The target is an archaeal pyruvate synthase.

Target sequence: MHMEICWHGRGGQGVVTANEILAETAIAAGMYVKAFPEFGPERMGAPIRGFTRIADTPIRVHSQVYEPDVVIIMDGTLVGKVDVTRGIKKDSVILANYTGTPKELQDALMTDVQCHTLDANRIAIDEIGKPMVNTVMLGALIKCVDIVPYDQLEDQITNKFTGKLSDKVIVKNLSALKRGYKEVQ

Starting binder: GEEDELEALMAMFIADEYLAIAKAYWEEKGKISKEELEELIEEVRKSPKMVELAEELFQRMKQ

This is the structural model for those sequences.
């Protein structure tokens, strides 16, 4: 198995944290992973990209992801602002925090590539109290793409936050993860 | 309270961004060992001053 993921988000939205949680989960599942951000602006709110490579064998490629298998759009306002479809392949999958349907996203991106959507802002506000969408998007991701087991992702999120956040806030993040998994279209 | 914890979660997101960029600069031109870098990152992640320390490490690696 070899998979390349390109993340699109904005600074401060937890793109890097989500990428690292996924990477650590895949490493724990016995895979080889490279996870890194694009060099980019350091200010909050600016567009940023993240890259993940996951494989069954050691990874020797260190460049940015140019032909992603999976594109994750963490912020729907990037649709039409950034070319999120650059380098996608016919068998690529696009997952977006987007209030429209998968068909509406396809139309907005002018593509027939498989799309998945959910209103991750709404889910995060409901479950966490703030639009902190990264765990919601992780849940949706592993529903749409077979990468890591759900239970291992829950464990990794718990491990990441234990000692830093109360059990109550961790449970809220795990509830957001579950809703992302269940509600993605 | 809970609002303080949500602020801590936001701080973690910001620190992770600085730490990831610091690691990228270290891979390009860093002079400390990988083991030393990982120890510094671990100390940042354990600190109540996580964002400040993450930014300092980023600036150190950028130079």
């Amino acid at each position: 198995m070899h998979m390349e993921i390109c993340w699109h988000g904005r600074g401060g939205q937890g793109v890097v944290t989500a990428n690292e949680i996924l990477a650590e989960t895949a490493i724990a599942a016995g895979m080889y992973v490279k996870a890194f951000p694009e060099f980019g602006p350091e200010r909050m709110g600016a567009p940023i990209r993240g890259f993940t490579r996951i494989a069954d064998t050691p990874i020797r490629v260190h460049s940015q992801v140019y032909e992603p298998d999976v594109v994750i759009i963490m912020d729907g306002t990037l649709v039409g602002k950034v070319d999120v479809t650059r380098g996608i392949k016919k068998d690529s999958v696009i997952l977006a925090n987007y209030t429209g349907t998968p068909k509406e996203l396809q139309d907005a991106l002018m593509t027939d590539v498989q799309c998945h959507t959910l209103d991750a802002n709404r889910i995060a506000i409901d479950e966490i109290g703030k639009p902190m969408v990264n765990t919601v998007m992780l849940g949706a991701l592993i529903k749409c793409v077979d990468i890591v087991p759900y239970d291992q992702l829950e464990d990794q999120i718990t491990n990441k936050f234990t000692g830093k956040l109360s059990d109550k806030v961790i449970v809220k993040n795990l509830s957001a993860l579950k809703r992302g998994y269940k509600e993605v279209q | 309270g809970e609002e303080d914890e949500l602020e801590a979660l936001m701080a973690m997101f910001i620190a992770d961004e600085y730490l990831a960029i610091a690691k990228a600069y270290w891979e390009e031109k860093g002079k400390i060992s990988k083991e030393e870098l990982e120890e510094l990152i671990e100390e940042v992640r354990k600190s109540p001053k996580m964002v400040e320390l993450a930014e300092e490490l980023f600036q150190r690696m950028k130079q």

All the structures and binding outcomes described here are computed predictions; none has been measured.

The starting binder is our first template, the design that substitutions are made on and compared with. D16M+A24V changes its first helix, where D16 hydrogen-bonds to target T17 and pairs with target K160, close to the like charge of target E20, and A24 rests on target F39. Computed binding goes down. M16 only grazes the target, V24 meets target P37 and F39, and binder R45 loses its salt bridge to target E20. Either substitution could be responsible.

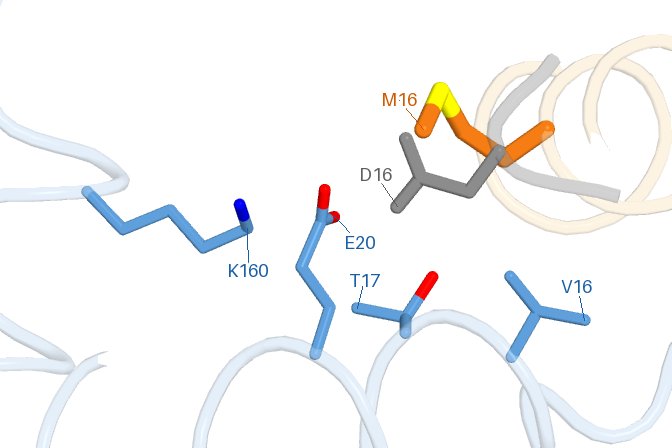
D16M beside target V16, T17, E20 and K160, with the old side chain gray, the new one orange and target residues blue. Throughout, dashed lines are the polar contacts of just the one model drawn; the text goes by what most predictions agree on, which may be fewer bonds.

L9V+F58H shortens a leucine lying against target M132, F161 and L165, and replaces a third-helix phenylalanine with no steady target contact. The pair is predicted to impair binding. V9 falls short of target F161, and binder L6 loses target M132, so thinner hydrophobic packing is a plausible cause, though H58 may contribute.

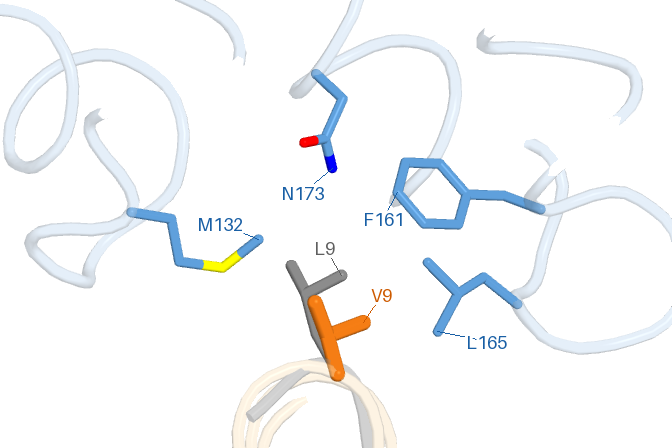
L9V with target M132, F161 and L165.

D16A, by itself, removes the carboxylate that engages target T17 and K160. It is predicted to be neutral, and the template keeps D16. Alanine hardly reaches the target, and binder R45 again parts from target E20. These polar contacts seem to bring little net benefit, perhaps because repulsion between the aspartate and target E20 offsets them.

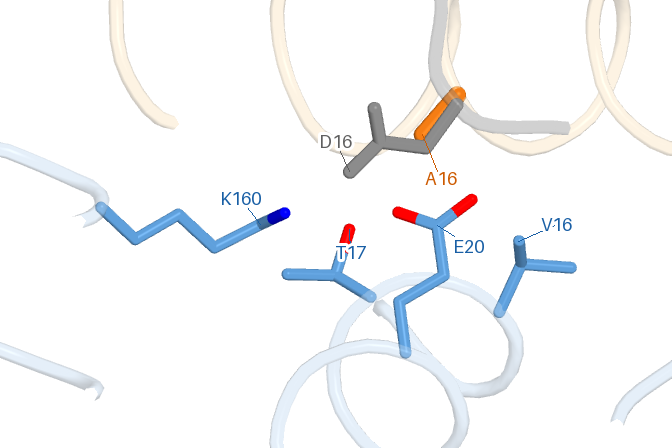
D16A with target V16, T17, E20 and K160.

F13T+A20N+I21L replaces the ring seated among target G14, T17, M132 and N134, along with the residues touching target P37 and F39. This design is expected to be a weaker binder. T13 retains only target M132, while N20 finds target V16 and E20, and L21 target V16, P37 and E42. These new contacts may not make up for the missing ring.

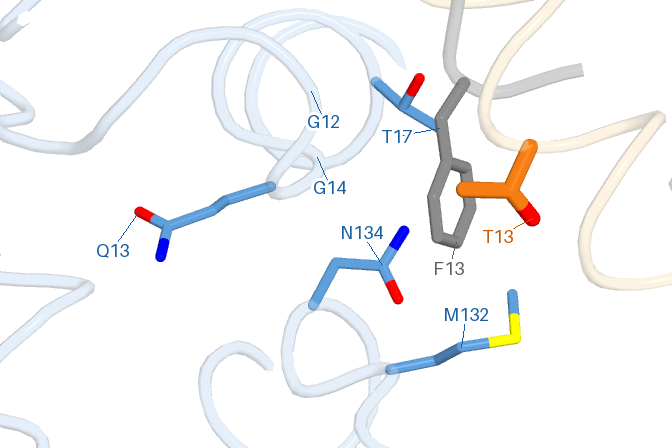
F13T with target G14, T17, M132 and N134.

In E2Q+M10H+A20L, the outgoing glutamate pairs with target K168 and K172, the methionine touches target M132, and the alanine target P37. The design is less likely to bind, by the model. Q2 hydrogen-bonds to target K172, H10 to the backbone of target G12, and L20 spreads over target V16, F36 and P37. Lost charge pairing or extra bulk at binder position 20 could explain it.

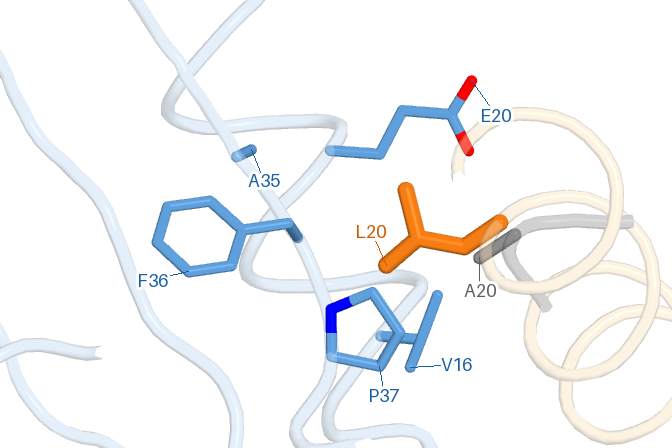
A20L with target V16, F36 and P37.

E17N alters a glutamate that lies along target G11 and V16 and hydrogen-bonds to the backbone of target G12. It is predicted to be deleterious. N17 stays against target V16 but bonds to target E42 instead. The shorter, uncharged side chain probably cannot engage the glycine-rich loop, whose backbone amides would suit a carboxylate.

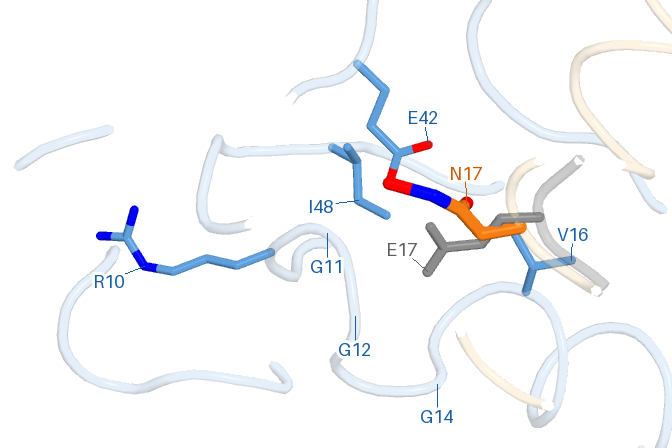
E17N with target G11, G12, V16 and E42.

F13N+D16L+F58L removes the ring between target G14, T17, M132 and N134, the aspartate facing target T17 and K160, and the unengaged F58. Computed binding falls. N13 touches target G14 and hydrogen-bonds to target T17, L16 makes only glancing contact, and L58 reaches target E42. Since alanine is tolerated at binder position 16, uncompensated loss of the ring is a reasonable suspect.

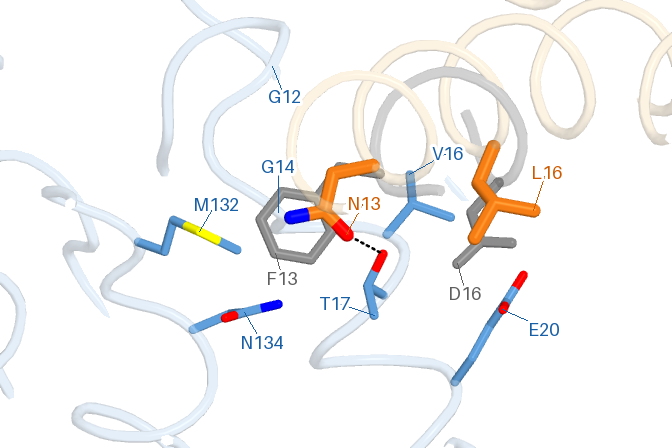
F13N+D16L with target G14, T17, E20, M132 and N134.

E3Q neutralizes the glutamate paired with target K130. Computed binding is essentially unchanged, and the template stays. Q3 merely brushes the lysine, suggesting that this salt bridge is worth little, as is common for ion pairs open to water.

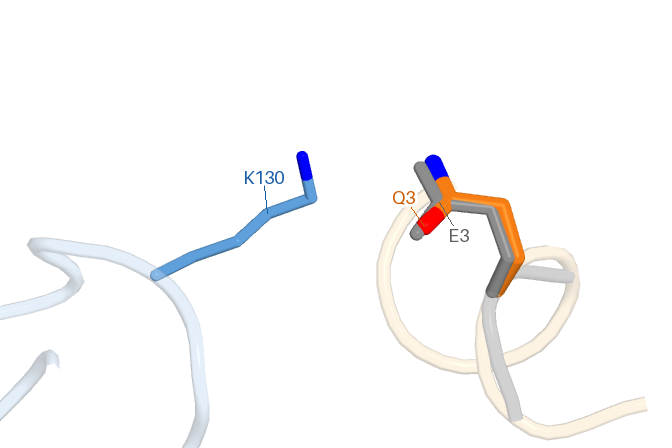
E3Q with target K130.

F13N+E17Y changes both the ring beside target G14, T17, M132 and N134 and the glutamate at target G11, G12 and V16. The combination is predicted to be neutral and is not carried forward. N13 hydrogen-bonds to target T17 and N134, while Y17 covers target G11, V16 and I48 and bonds to the backbone of target P41. Binder Y25 also gains a hydrogen bond to target E42. Together these may repay what is lost.

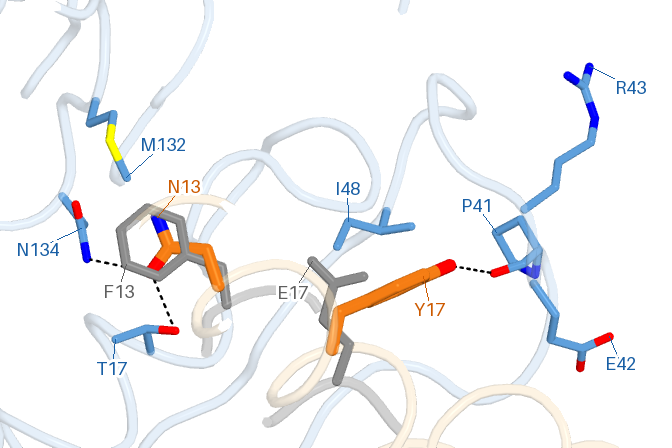
F13N+E17Y with target T17, P41, I48, M132 and N134.

E5A+F13S+Y25E spans the first helix: E5 hydrogen-bonds to the side chain and backbone of target S166, F13 fills the site by target M132 and N134, and Y25 leans on target F39. The design is far less likely to bind, by the model. It cannot be placed on the target with confidence, so there are no contacts to interpret. Weakening several separate footholds at once may be too much.

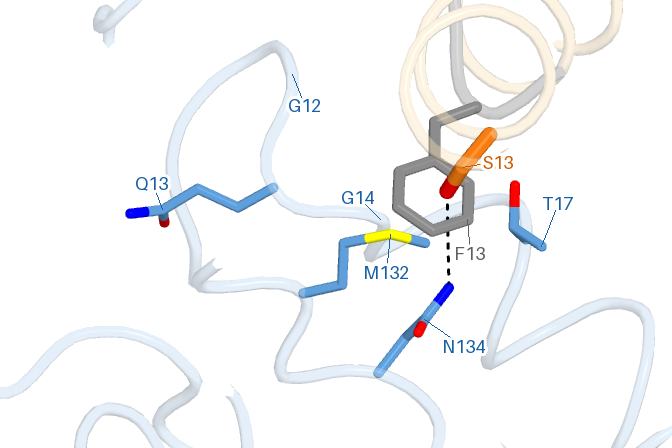
F13S with target G14, T17, M132 and N134.

D16S+R45P replaces the aspartate at target T17 and K160 and the second-helix arginine paired with target E20. Computed binding drops sharply, and again no reliable placement emerges. D16A loses these same polar contacts at no predicted cost, so I suspect the proline, which can break a helix and disturb the fold.

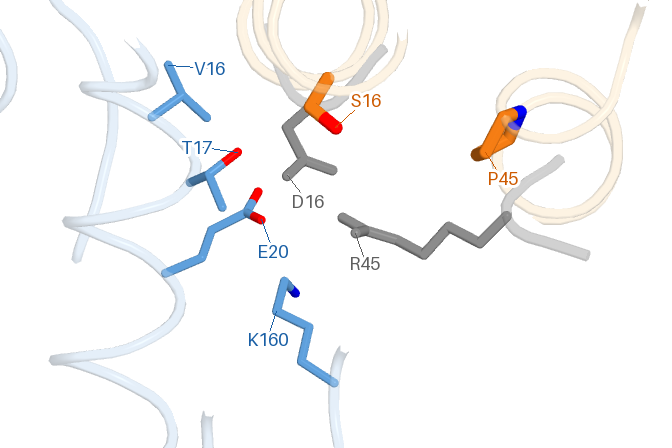
D16S+R45P with target V16, T17, E20 and K160.

F13Y adds a hydroxyl to the ring contacting target G14, T17, M132 and N134. It is predicted to improve binding, and this design becomes the template. Y13 preserves most of the packing and adds a hydrogen bond to target N134. With only one substitution, the credit is clear; the likely reason is that a site lined partly by polar groups suits a ring with a polar tip.

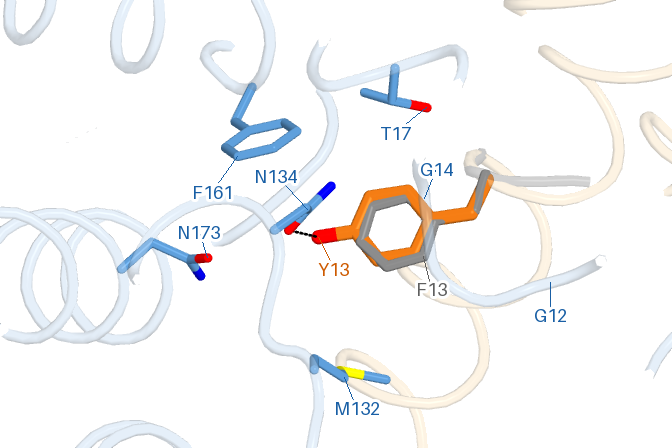
F13Y with target G14, T17, M132 and N134.

M10Q+I21R exchanges a methionine on target M132 and an isoleucine that, in this template, touches target P37. The design is expected to be a stronger binder, and both substitutions join Y13 in the template. Q10 hydrogen-bonds to the backbone of target G12, while R21 keeps target P37 and forms a salt bridge with target E42. Either could supply the gain. Binder H10 reaches the same backbone in a design predicted to be weaker, so that bond is no guarantee.

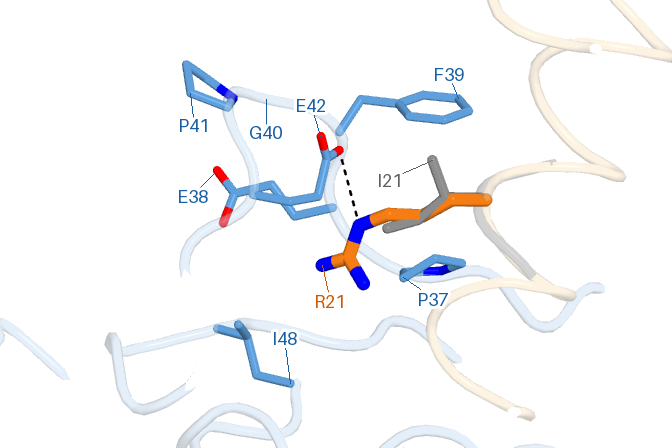
I21R with target P37, F39 and E42.

Y13K+E17D replaces the tyrosine bonded to target N134 and shortens the glutamate at target G11, G12 and V16. The pair is predicted to be deleterious. K13 touches only target G14, and D17 keeps the bond to target G12 but loses the neighboring packing. Both probably fill this region less well, and a lysine would be costly to bury.

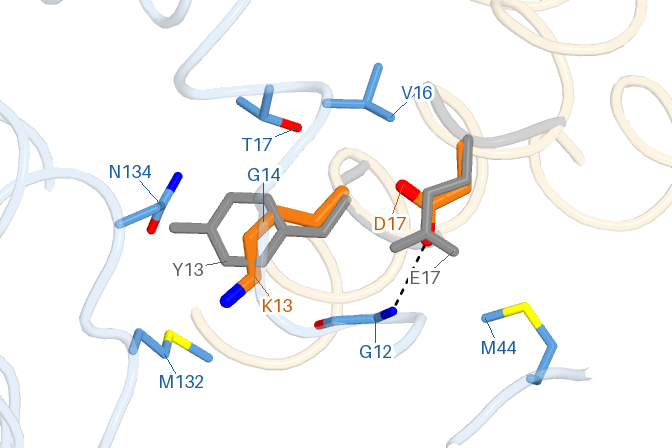
Y13K+E17D with target G12, G14, V16, T17 and N134.

A8L+R21Y+E55K changes an alanine just within reach of target L165, the arginine on target P37 and E42, and a third-helix glutamate without a steady target partner. Computed binding goes up, and all three enter the template. L8 takes over target L165 from binder L9, and Y21 lies against target P37 and F39, a natural surface for an aromatic ring. K55 makes no steady contact, but binder K62 now pairs with target E42. Better nonpolar packing is a likely explanation, although no substitution is tested alone.

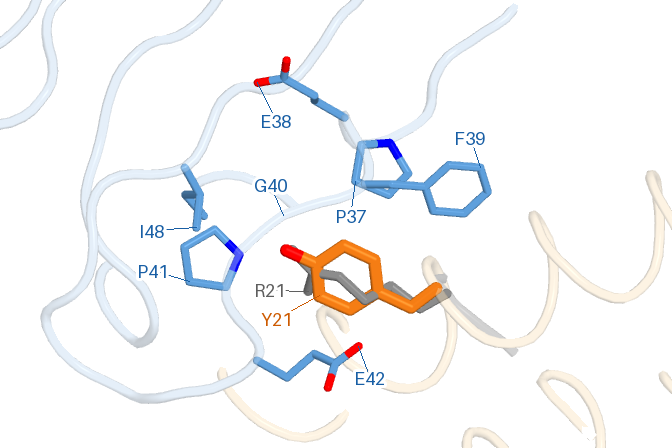
R21Y with target P37, F39 and E42.

M12Q puts an amide in place of the methionine lying against target F161 and K164. It is predicted to impair binding. Q12 only skims those residues, and binder D16 loses its salt bridge to target K160. A phenyl ring and a lysine's aliphatic stem presumably prefer a nonpolar neighbor.

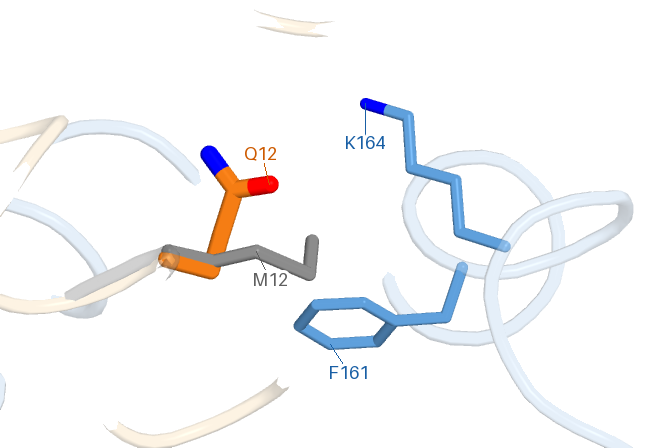
M12Q with target F161 and K164.

E3S+Y18M+R45K alters residues that, in the current template, pair with target K130, bond to the backbone of target E42, and engage target E20 and K164, respectively. The design is expected to be a much weaker binder. K45 retains only the salt bridge to target E20, S3 and M18 have no steady contacts, and binder F58 and K62 both leave target E42. Given the neutral prediction for E3Q, the losses around target E42 or at binder position 45 seem the likelier causes.

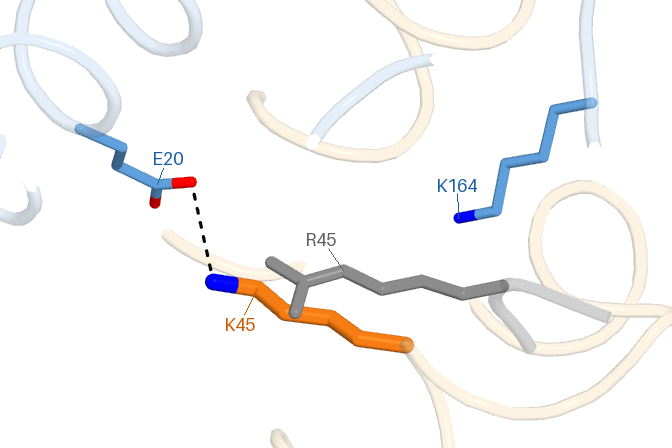
R45K with target E20 and K164.

D16A+L19I+Y21R replaces the aspartate at target T17 and K160, a leucine with no steady target contact, and the tyrosine on target P37 and F39. Computed binding goes down steeply. A16 scarcely meets the target, I19 stays unengaged, R21 touches target E42 without a salt bridge, and binder R45 loses target E20. The missing aromatic packing may matter, as may a β-branched residue within the helix. Still, binder A16 and R21 are each tolerated in earlier designs, and the contacts do not explain so large a drop.

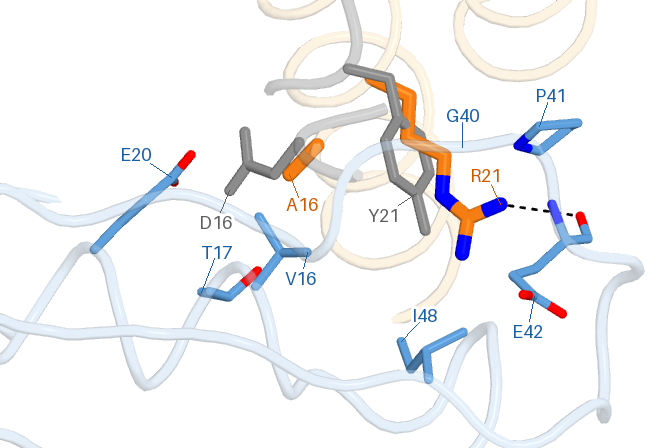
D16A+Y21R with target V16, T17, E20 and E42.

The best design overall carries A8L+M10Q+F13Y+I21Y+E55K and is far more likely to bind than the starting binder, by the model, with a confidently predicted interface.

Final binder: GEEDELELLQAMYIADEYLAYAKAYWEEKGKISKEELEELIEEVRKSPKMVELAKELFQRMKQ

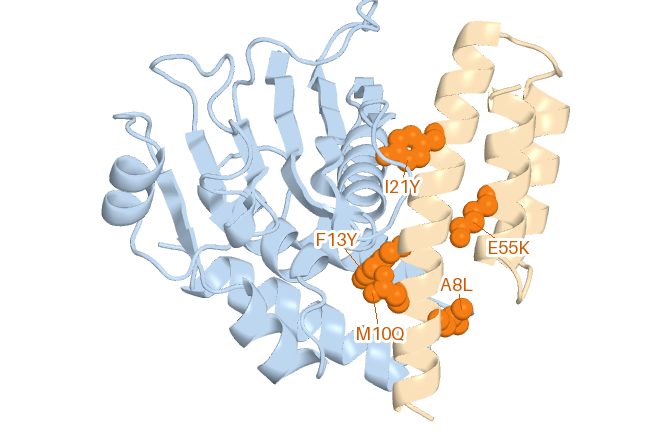
The final complex, with the target pale blue, the binder pale orange and side chains that differ from the start as orange spheres.

For this target, the predictions favor an interface carried mainly by the binder's first helix. The clearest preferences are tyrosine at binder position 13, hydrogen-bonded to target N134; glutamate over asparagine at 17, reaching the target's glycine-rich loop; and nonpolar methionine at 12, against target F161. Combined substitutions lend less direct support to leucines at binder positions 8 and 9 for target M132, F161 and L165, glutamine at 10 for the backbone of target G12, and tyrosine at 21 for target P37 and F39. They also argue for keeping binder E2 and E5 near target S166 to K172, binder Y18 beside target E42, and binder R45. The charges at binder positions 3 and 16 look individually dispensable, at least in the starting design. The predictions disfavor shrinking binder residues 13 or 17 without compensating contacts, making residue 12 polar, stripping several footholds together and, probably, putting proline in the second helix.